The starting design is an antibody Fv set against an HTH asnC-type domain-containing protein from Pseudomonadota.

Target sequence: MAERIKRLQESGVIEAYTVRINPAALGMKLSAWLRIRPVPGQLAVVAEIIRDLPEIAQCDRVTGEDCFIALAHVGSVAELERVIDRIIPFAMTNTAIIQSSPVVARSPLAAVKHRA

Starting design: VH: QVHLEESGGGLVKPGGSLRLSCVASGFTFSDYDMSWIRQAPGKGLEWLSYIRKDGRTISNADSMKGRFTISRDNARSSLYLQVHSLRVEDTAVYYCARGPSTPRTDPFAYSHWGQGTLVTVSS VL: QSALTQPPSASGTPGQRVTISCSGSSSNARIILVHWYQQLPGTAPKLLIYSNDQRPSGVPDRFSGSRSGTSASLAISGLRSEDEADYYCAALNIRSWQGVFGTGTKVTVL

Folding the sequences together gives this model.
């Protein structure tokens, strides 16, 4: 077992050991997905703003509409508004408040069992 | 026609206080972010403070900490700068400035300026 | 709170091209959008260029801006006597959400 885990780390299959943090336990009782579409020519400034926002737990640039999809955790609607207010001088935004999470982030290993 | 008019400057002794005002006309004041900038005689421009159109966000230069307070009254189309504990080095023309008319543009790109109000701090 | 660095002066003869540089300190290394202002003697500043290279309505096309790396540049082509003024660059520090101005450049038309 230990030798097999070591091989997976050395090959890069296992990137790190970490913990999952419950945002609600930190007082961040509101979570949202932000769809962020920078105005043409402002993609770099929007990316830099997002990098400097600690409320953003994850952000990916996605294909199609040339936009970012970001996950925010905040303690209130007012805090979420302040996050959005840093972005909207440079981008269109659409906010979806998370009501529940039927699947939380999990290991992709479950999907490996079902592939042909 | 966009117009910004500063007032409330004047001669004041060191340690004194003033309240600067900027009255806006010719546009919907509540749609725009505002800033104060000053210029000492013969010197360059110095950014002082910013306030978001709805007043929710304020940002200040480090040199202002604890002495200057920006505020706005959207019902009166007015921007204010309360200045305390004035020093001789605060002698300057104080400008109010408005962000751009173009949507989705850096609010620190000041498209319109007032003509300024002179504050002289002298013992 | 370091000012952006500009040369203190620049000069040219009528019809020539004058350029003015603007660079950040180490604390302002992430200058992404730069704005330029003209200040004629005894007047309030006027916006010439915003967001690196955008020209407001009413500004002649002989004024142009550009950005490369950590530096920005204002160019005045076809220099005229009425261009004799002080010129300032400006930027937003996106980390602190604070404005910053350059040290200023006096342009003289010879």
């Amino acid at each position: 077992m230990a030798e097999r885990i070591k091989r997976l780390q050395e090959s890069g299959v296992i990137e790190a050991y970490t913990v999952r943090i419950n945002p609600a336990a930190l007082g961040m009782k509101l979570s949202a997905w932000l769809r962020i579409r920078p105005v043409p020519g402002q993609l770099a400034v929007v990316a830099e703003i997002i990098r400097d926002l600690p409320e953003i737990a994850q952000c990916d640039r996605v294909t199609g509409e040339d936009c970012f999809i970001a996950l925010a955790h905040v303690g209130s609607v007012a805090e979420l508004e302040r996050v959005i207010d840093r972005i909207i001088p440079f981008a269109m935004t659409n906010t979806a408040i998370i009501q529940s999470s039927p699947v939380v982030a999990r290991s992709p290993l479950a999907a490996v069992k079902h592939r042909a | 026609q966009v117009h910004l008019e500063e007032s409330g400057g004047g001669l004041v002794k060191p340690g004194g206080s003033l309240r600067l005002s900027c009255v806006a006309s010719g546009f919907t004041f509540s749609d725009y972010d505002m800033s104060w900038i000053r210029q000492a005689p013969g010197k360059g421009l110095e950014w002082l403070s910013y306030i978001r159109k709805d007043g929710r966000t304020i940002s200040n230069a480090d040199s202002m900490k604890g002495r200057f307070t920006i505020s706005r009254d959207n019902a009166r189309s007015s921007l204010y700068l309360q200045v305390h504990s004035l020093r001789v080095e605060d002698t300057a023309v104080y400008y109010c400035a408005r962000g751009p008319s173009t949507p989705r543009t850096d609010p620190f790109a000041y498209s319109h300026w007032g003509q300024g109000t002179l504050v002289t701090v002298s013992s | 709170q370091s000012a952006l660095t500009q040369p203190p002066s620049a000069s040219g003869t009528p019809g020539q091209r004058v350029t003015i540089s603007c660079s950040g300190s180490s604390s302002n290394a992430r200058i992404i959008l730069v704005h330029w202002y003209q200040q004629l003697p005894g007047t309030a500043p006027k916006l010439l260029i915003y967001s690196n290279d955008q020209r407001p309505s009413g500004v002649p096309d002989r004024f142009s801006g550009s950005r490369s790396g950590t530096s920005a540049s204002l160019a005045i082509s076809g220099l005229r006597s009425e261009d004799e003024a002080d010129y300032y660059c400006a930027a937003l520090n996106i980390r602190s959400w604070q404005g910053v101005f350059g040290t200023g450049t006096k342009v003289t038309v010879l």

Nothing here is measured: every structure and outcome is a computed prediction. Residues are numbered sequentially along each chain, and the antibody's are marked heavy or light.

In CDR-H3, heavy R104 through P107 lie against the target loop around P89 and F90, while heavy R52 and R56 form salt bridges with the target's E81/D85 patch. Light I32, L33 and I94 cover the target helix bearing V45, E48 and I49. Light R30 and R95 pair with target D52, and light W97 rests on target R86.

## Step 1: heavy 104

The edit is R to P at heavy position 104. The arginine contacts target V39, A91 and M92, hydrogen-bonds to the backbone of I88 and A91, and bonds through its own backbone to Q42. Once the edit is made, the predicted interaction is undermined. The variant cannot be placed reliably, possibly because proline cannot supply those side-chain hydrogen bonds.

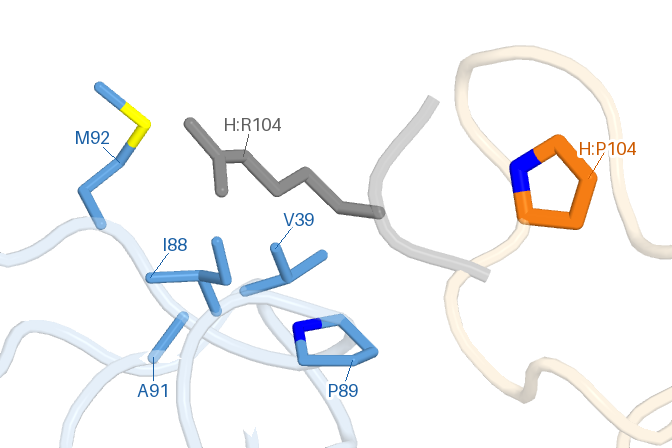
R to P at heavy position 104, overlaid on the earlier pose, with the old side chain gray, the new orange, and target V39, I88, P89, A91 and M92 blue. The close-ups each come from a single predicted structure, whose polar contacts are dashed; the text counts only contacts that most of the models share.

## Step 2: heavy 106

The edit is D to N at heavy position 106, which lies against target F90. The computed effect on the antibody's hold: much looser. No dependable pose emerges. Asparagine keeps the shape but removes the charge, suggesting that the carboxylate matters in a way the F90 contact does not explain.

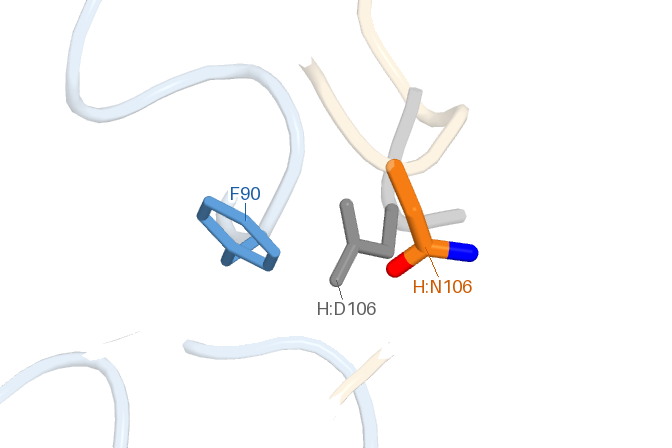
D to N at heavy position 106, beside target F90.

## Step 3: light 92

The edit is L to F at light position 92, which only grazes target F90. Placed in the working design, it shifts predicted binding very unfavorably. The resulting arrangement is uncertain; the larger ring may crowd CDR-L3.

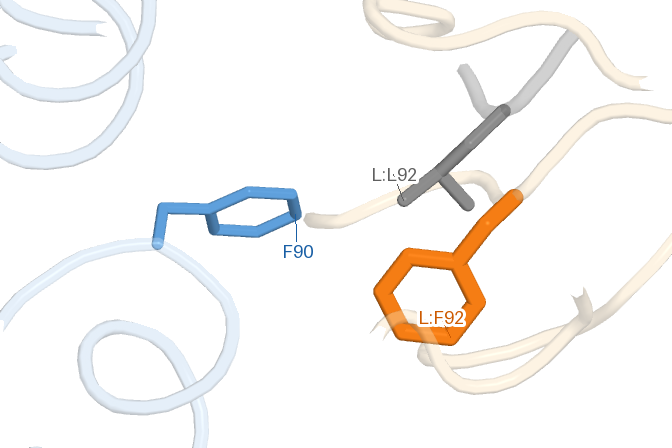
L to F at light position 92, beside target F90.

## Step 4: heavy 104

R to M at heavy position 104 replaces the arginine bonded to the backbone of target I88 and A91. The variant is predicted to bind far less avidly than the working design. Its contacts are unresolved, but a long side chain without the guanidinium group appears insufficient.

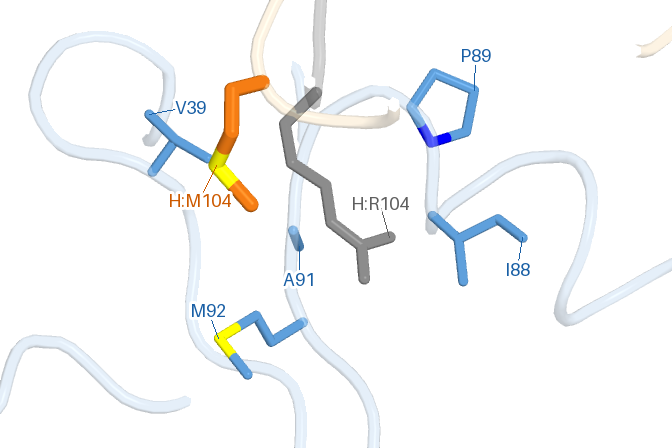
R to M at heavy position 104, with target V39, I88, A91 and M92.

## Step 5: heavy 104

R to W at heavy position 104 puts a broad ring where arginine meets target V39, A91 and M92. By prediction, this variant should bind less tightly than the working design. It has no clear placement, and aromatic bulk seems not to substitute for arginine's polar contacts.

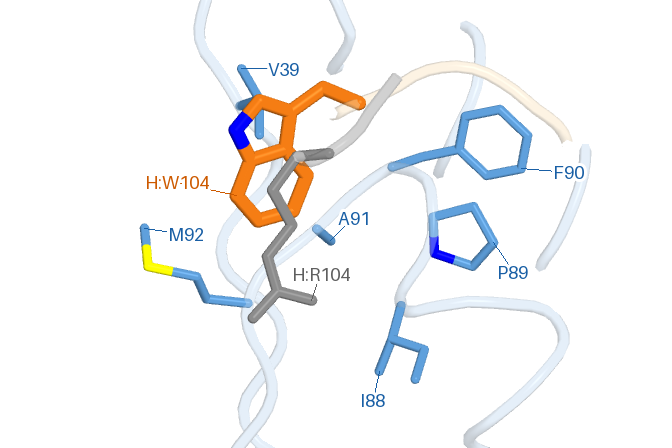
R to W at heavy position 104, with target V39, F90, A91 and M92.

## Step 6: light 97

The edit is W to Q at light position 97, whose indole rests on target R86. Once it is made, the modelled interaction is severely undermined. No trustworthy pose remains. Glutamine probably offers too little flat surface for the target arginine to lie against.

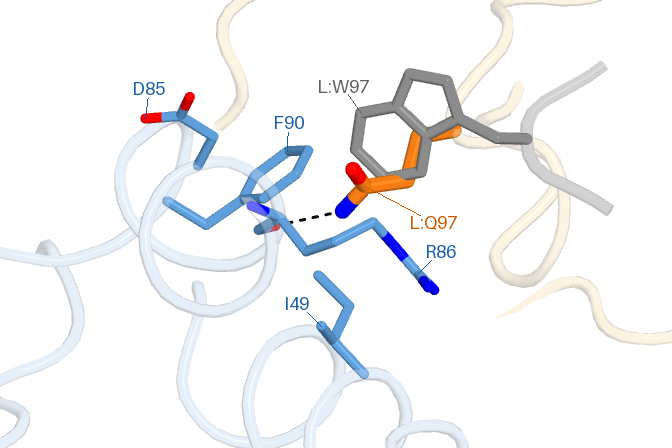
W to Q at light position 97, with target I49, D85, R86 and F90.

## Step 7: heavy 104 and 106

The heavy-chain edits are R to K at position 104, which bonds to the target backbone, and D to N at position 106, which contacts target F90. The expected effect on the hold: far looser. The new contacts cannot be assigned. The asparagine edit alone produces a large predicted loss in step 2, so lysine's share is unknown.

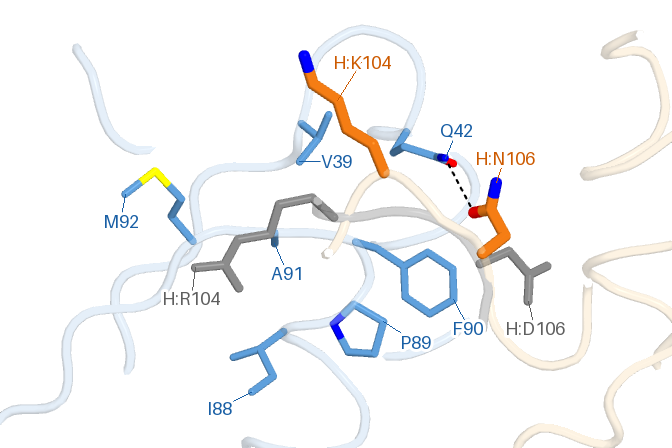
R to K at heavy position 104 and D to N at heavy position 106, with target V39, Q42 and I88 through M92.

## Step 8: light 51 and 99

The light-chain edits are S to I at position 51 and G to A at position 99; neither old residue consistently touches the target. Placed in the working design, the pair shifts predicted binding favorably, and both are carried forward.

Light I51 brushes target Q42 and V45, light A99 has no lasting contact, and the antibody repositions. Light I32 gains contact with target D52, light I94 reaches target L53, and framework residue light R67 forms a salt bridge with target E48. Heavy R52 and R56 give up some contacts with target E81 and D85. The gain may come from this reseating toward the light chain, though neither edit can be credited alone.

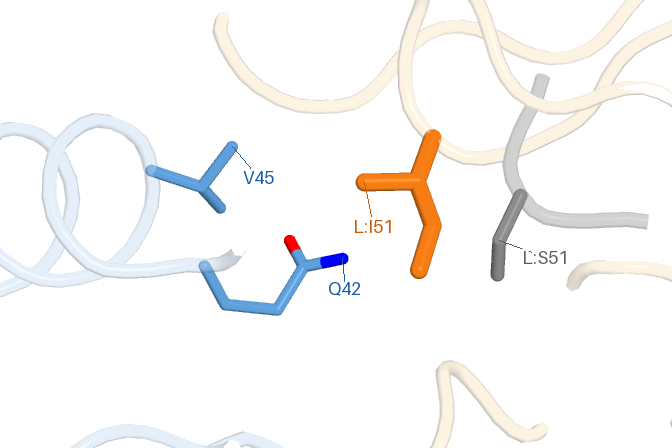
S to I at light position 51, with target Q42 and V45.

## Step 9: light 33

L to V at light position 33 shortens a side chain that touches target V45 and F90. The variant is expected to bind more avidly than the working design, and the edit is kept. Valine retains only the F90 contact, and light R95 leaves target P54. A compact side chain may fit more easily here, although the contacts alone do not explain the gain.

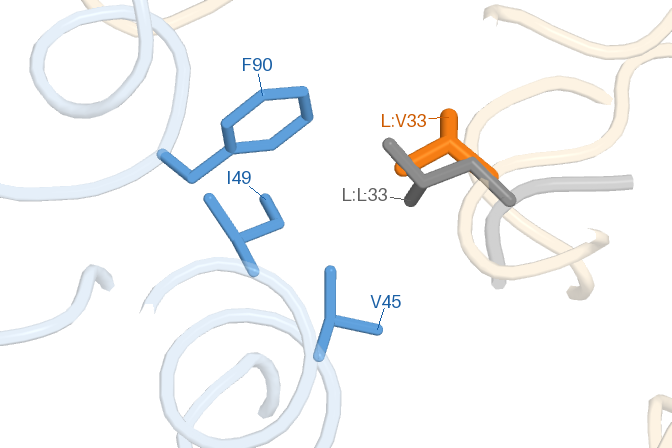
L to V at light position 33, with target V45, I49 and F90.

## Step 10: heavy 105 and light 97

The edits are T to P at heavy position 105 and W to F at light position 97. The threonine shares a backbone hydrogen bond with target P89, and the tryptophan now covers target R86 and P89. As modelled, the variant should bind less tightly than the working design.

The proline, lacking an amide hydrogen, merely skims P89, and the phenylalanine keeps only R86. Light R95 loses its polar bonds to target D52 and heavy R104 leaves target V39, apparently outweighing new light-chain contacts with target F90 and P54. Either edit could be responsible.

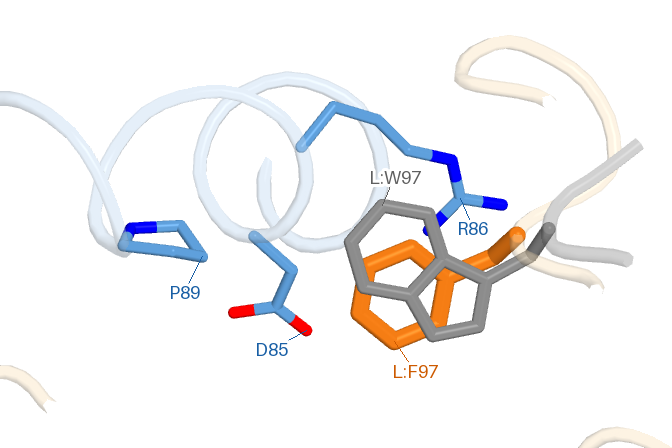
W to F at light position 97, with target D85, R86 and P89.

## Step 11: heavy 104

The edit is R to P at heavy position 104, where the arginine now contacts target V39. Once it is made, the predicted interaction is strengthened, and proline joins the working design.

The proline sits against target Q42 and F90, heavy P103 takes over V39, and the backbone of light R95 bonds to target R86, while light I51 leaves Q42. This reverses the outcome of step 1. A likely reason is that the arginine's hydrogen bonds are already gone in the shifted pose, so a compact, rigid residue can replace it at little cost.

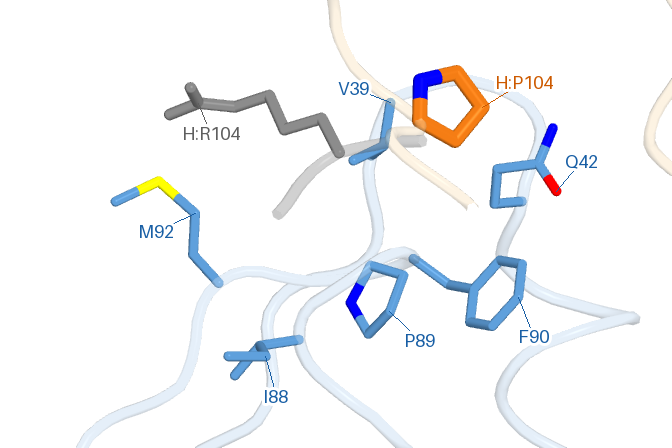
R to P at heavy position 104, with target V39, Q42, P89 and F90.

## Step 12: light 96 and 97

The light-chain edits are S to T at position 96, which grazes target R86, and W to F at position 97, which covers target R86 and P89. The predicted effect on the hold: looser. Threonine remains marginal, phenylalanine misses P89, and light I51 loses target V45. The smaller ring is a plausible cause, as in step 10, but is never tested alone.

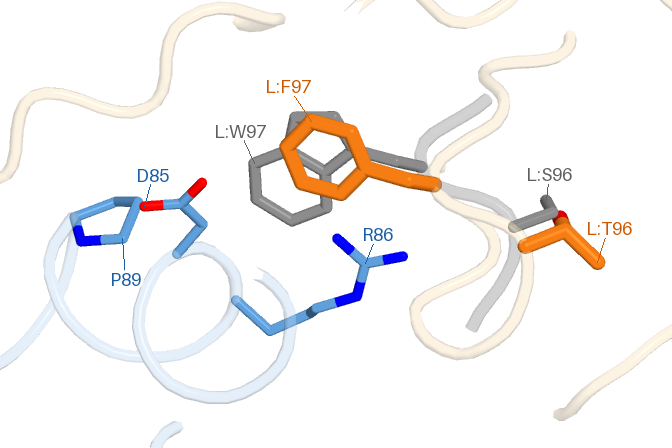
S to T at light position 96 and W to F at light position 97, with target D85, R86 and P89.

## Step 13: light 97

W to E at light position 97 exchanges the ring on target R86 and P89 for an acid. Placed in the working design, it shifts computed binding very unfavorably. Glutamate forms salt bridges with target R82 and R86, but light I94 and R95 lose contacts with R86, and light I51 leaves target V45. Charge pairing seems a poor replacement for broad aromatic packing here.

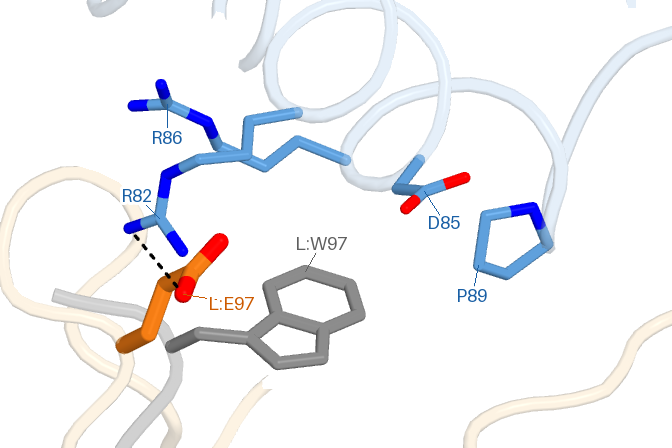
W to E at light position 97, with target R82, D85, R86 and P89.

## Step 14: light 52

The edit is N to D at light position 52, in glancing contact with target V45. The variant is predicted to bind far less avidly than the working design. Its position on the target is unresolved. Repulsion from acidic target residues such as E48 is possible, but no contact demonstrates it.

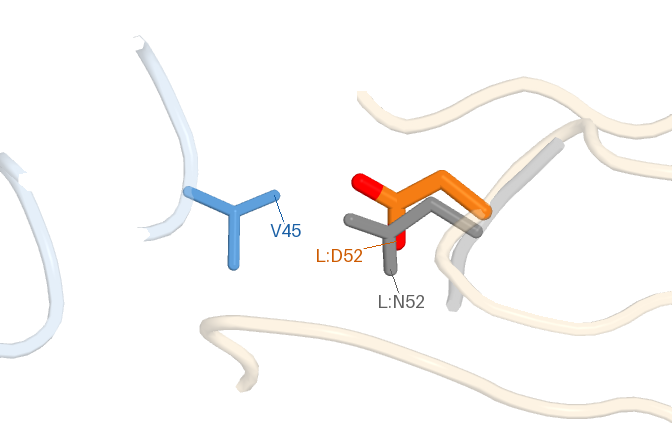
N to D at light position 52, overlaid on the earlier pose, with target V45.

## Step 15: light 94

The edit is I to K at light position 94, which nestles against target I49, L53 and R86. By prediction, the variant should bind much less tightly than the working design. Lysine keeps I49 and a backbone hydrogen bond to R86 but loses the packing against L53 and R86. Light I51 and R95 also lose packing, although heavy R52 gains some with target E81. The site appears to suit a branched hydrophobic residue better than a flexible, charged one.

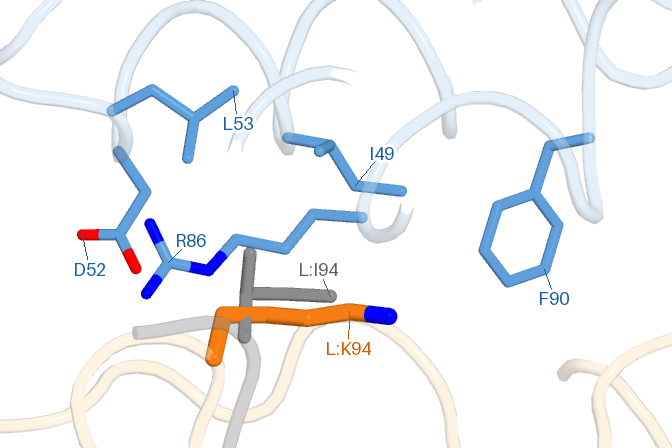
I to K at light position 94, with target I49, D52, L53, R86 and F90.

## The final design

The best design is that of step 11. It carries R to P at heavy position 104 and, in the light chain, L to V at position 33, S to I at position 51 and G to A at position 99. Its predicted binding is far better than the starting design's, with moderate confidence in the modelled interface.

Final design: VH: QVHLEESGGGLVKPGGSLRLSCVASGFTFSDYDMSWIRQAPGKGLEWLSYIRKDGRTISNADSMKGRFTISRDNARSSLYLQVHSLRVEDTAVYYCARGPSTPPTDPFAYSHWGQGTLVTVSS VL: QSALTQPPSASGTPGQRVTISCSGSSSNARIIVVHWYQQLPGTAPKLLIYINDQRPSGVPDRFSGSRSGTSASLAISGLRSEDEADYYCAALNIRSWQAVFGTGTKVTVL

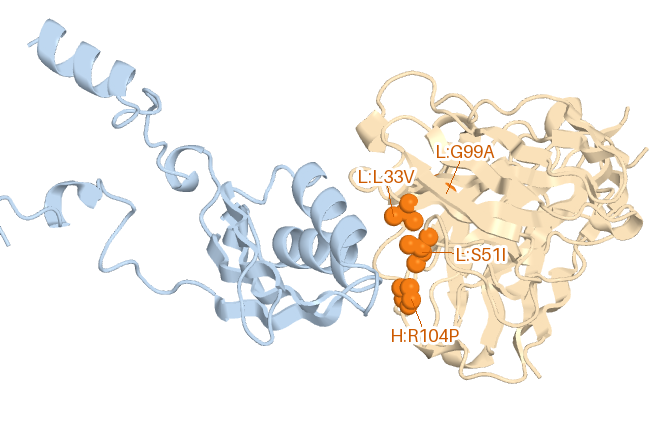
The final complex, with the target pale blue, the antibody pale orange and the edited side chains as orange spheres.

The predictions favor a nonpolar center: compact light V33 and heavy P104 against target F90, light I51 on V45 and F90, branched light I94 on I49 and L53, and the large ring of light W97 across R86 and P89. They also favor keeping aspartate at heavy 106 and, less certainly, the backbone bond from heavy T105 to target P89. Around this center, arginines meet the target's acids: light R67 at E48, light R95 at D52, and heavy R52 and R56 at the E81/D85 patch.

The predictions disfavor lysine at light 94, a smaller polar or acidic residue at light 97, aspartate at light 52 and a bulky ring at light 92. At heavy 104 the preference appears to follow the pose: arginine while it can hydrogen-bond to the target backbone, and proline once those bonds are gone.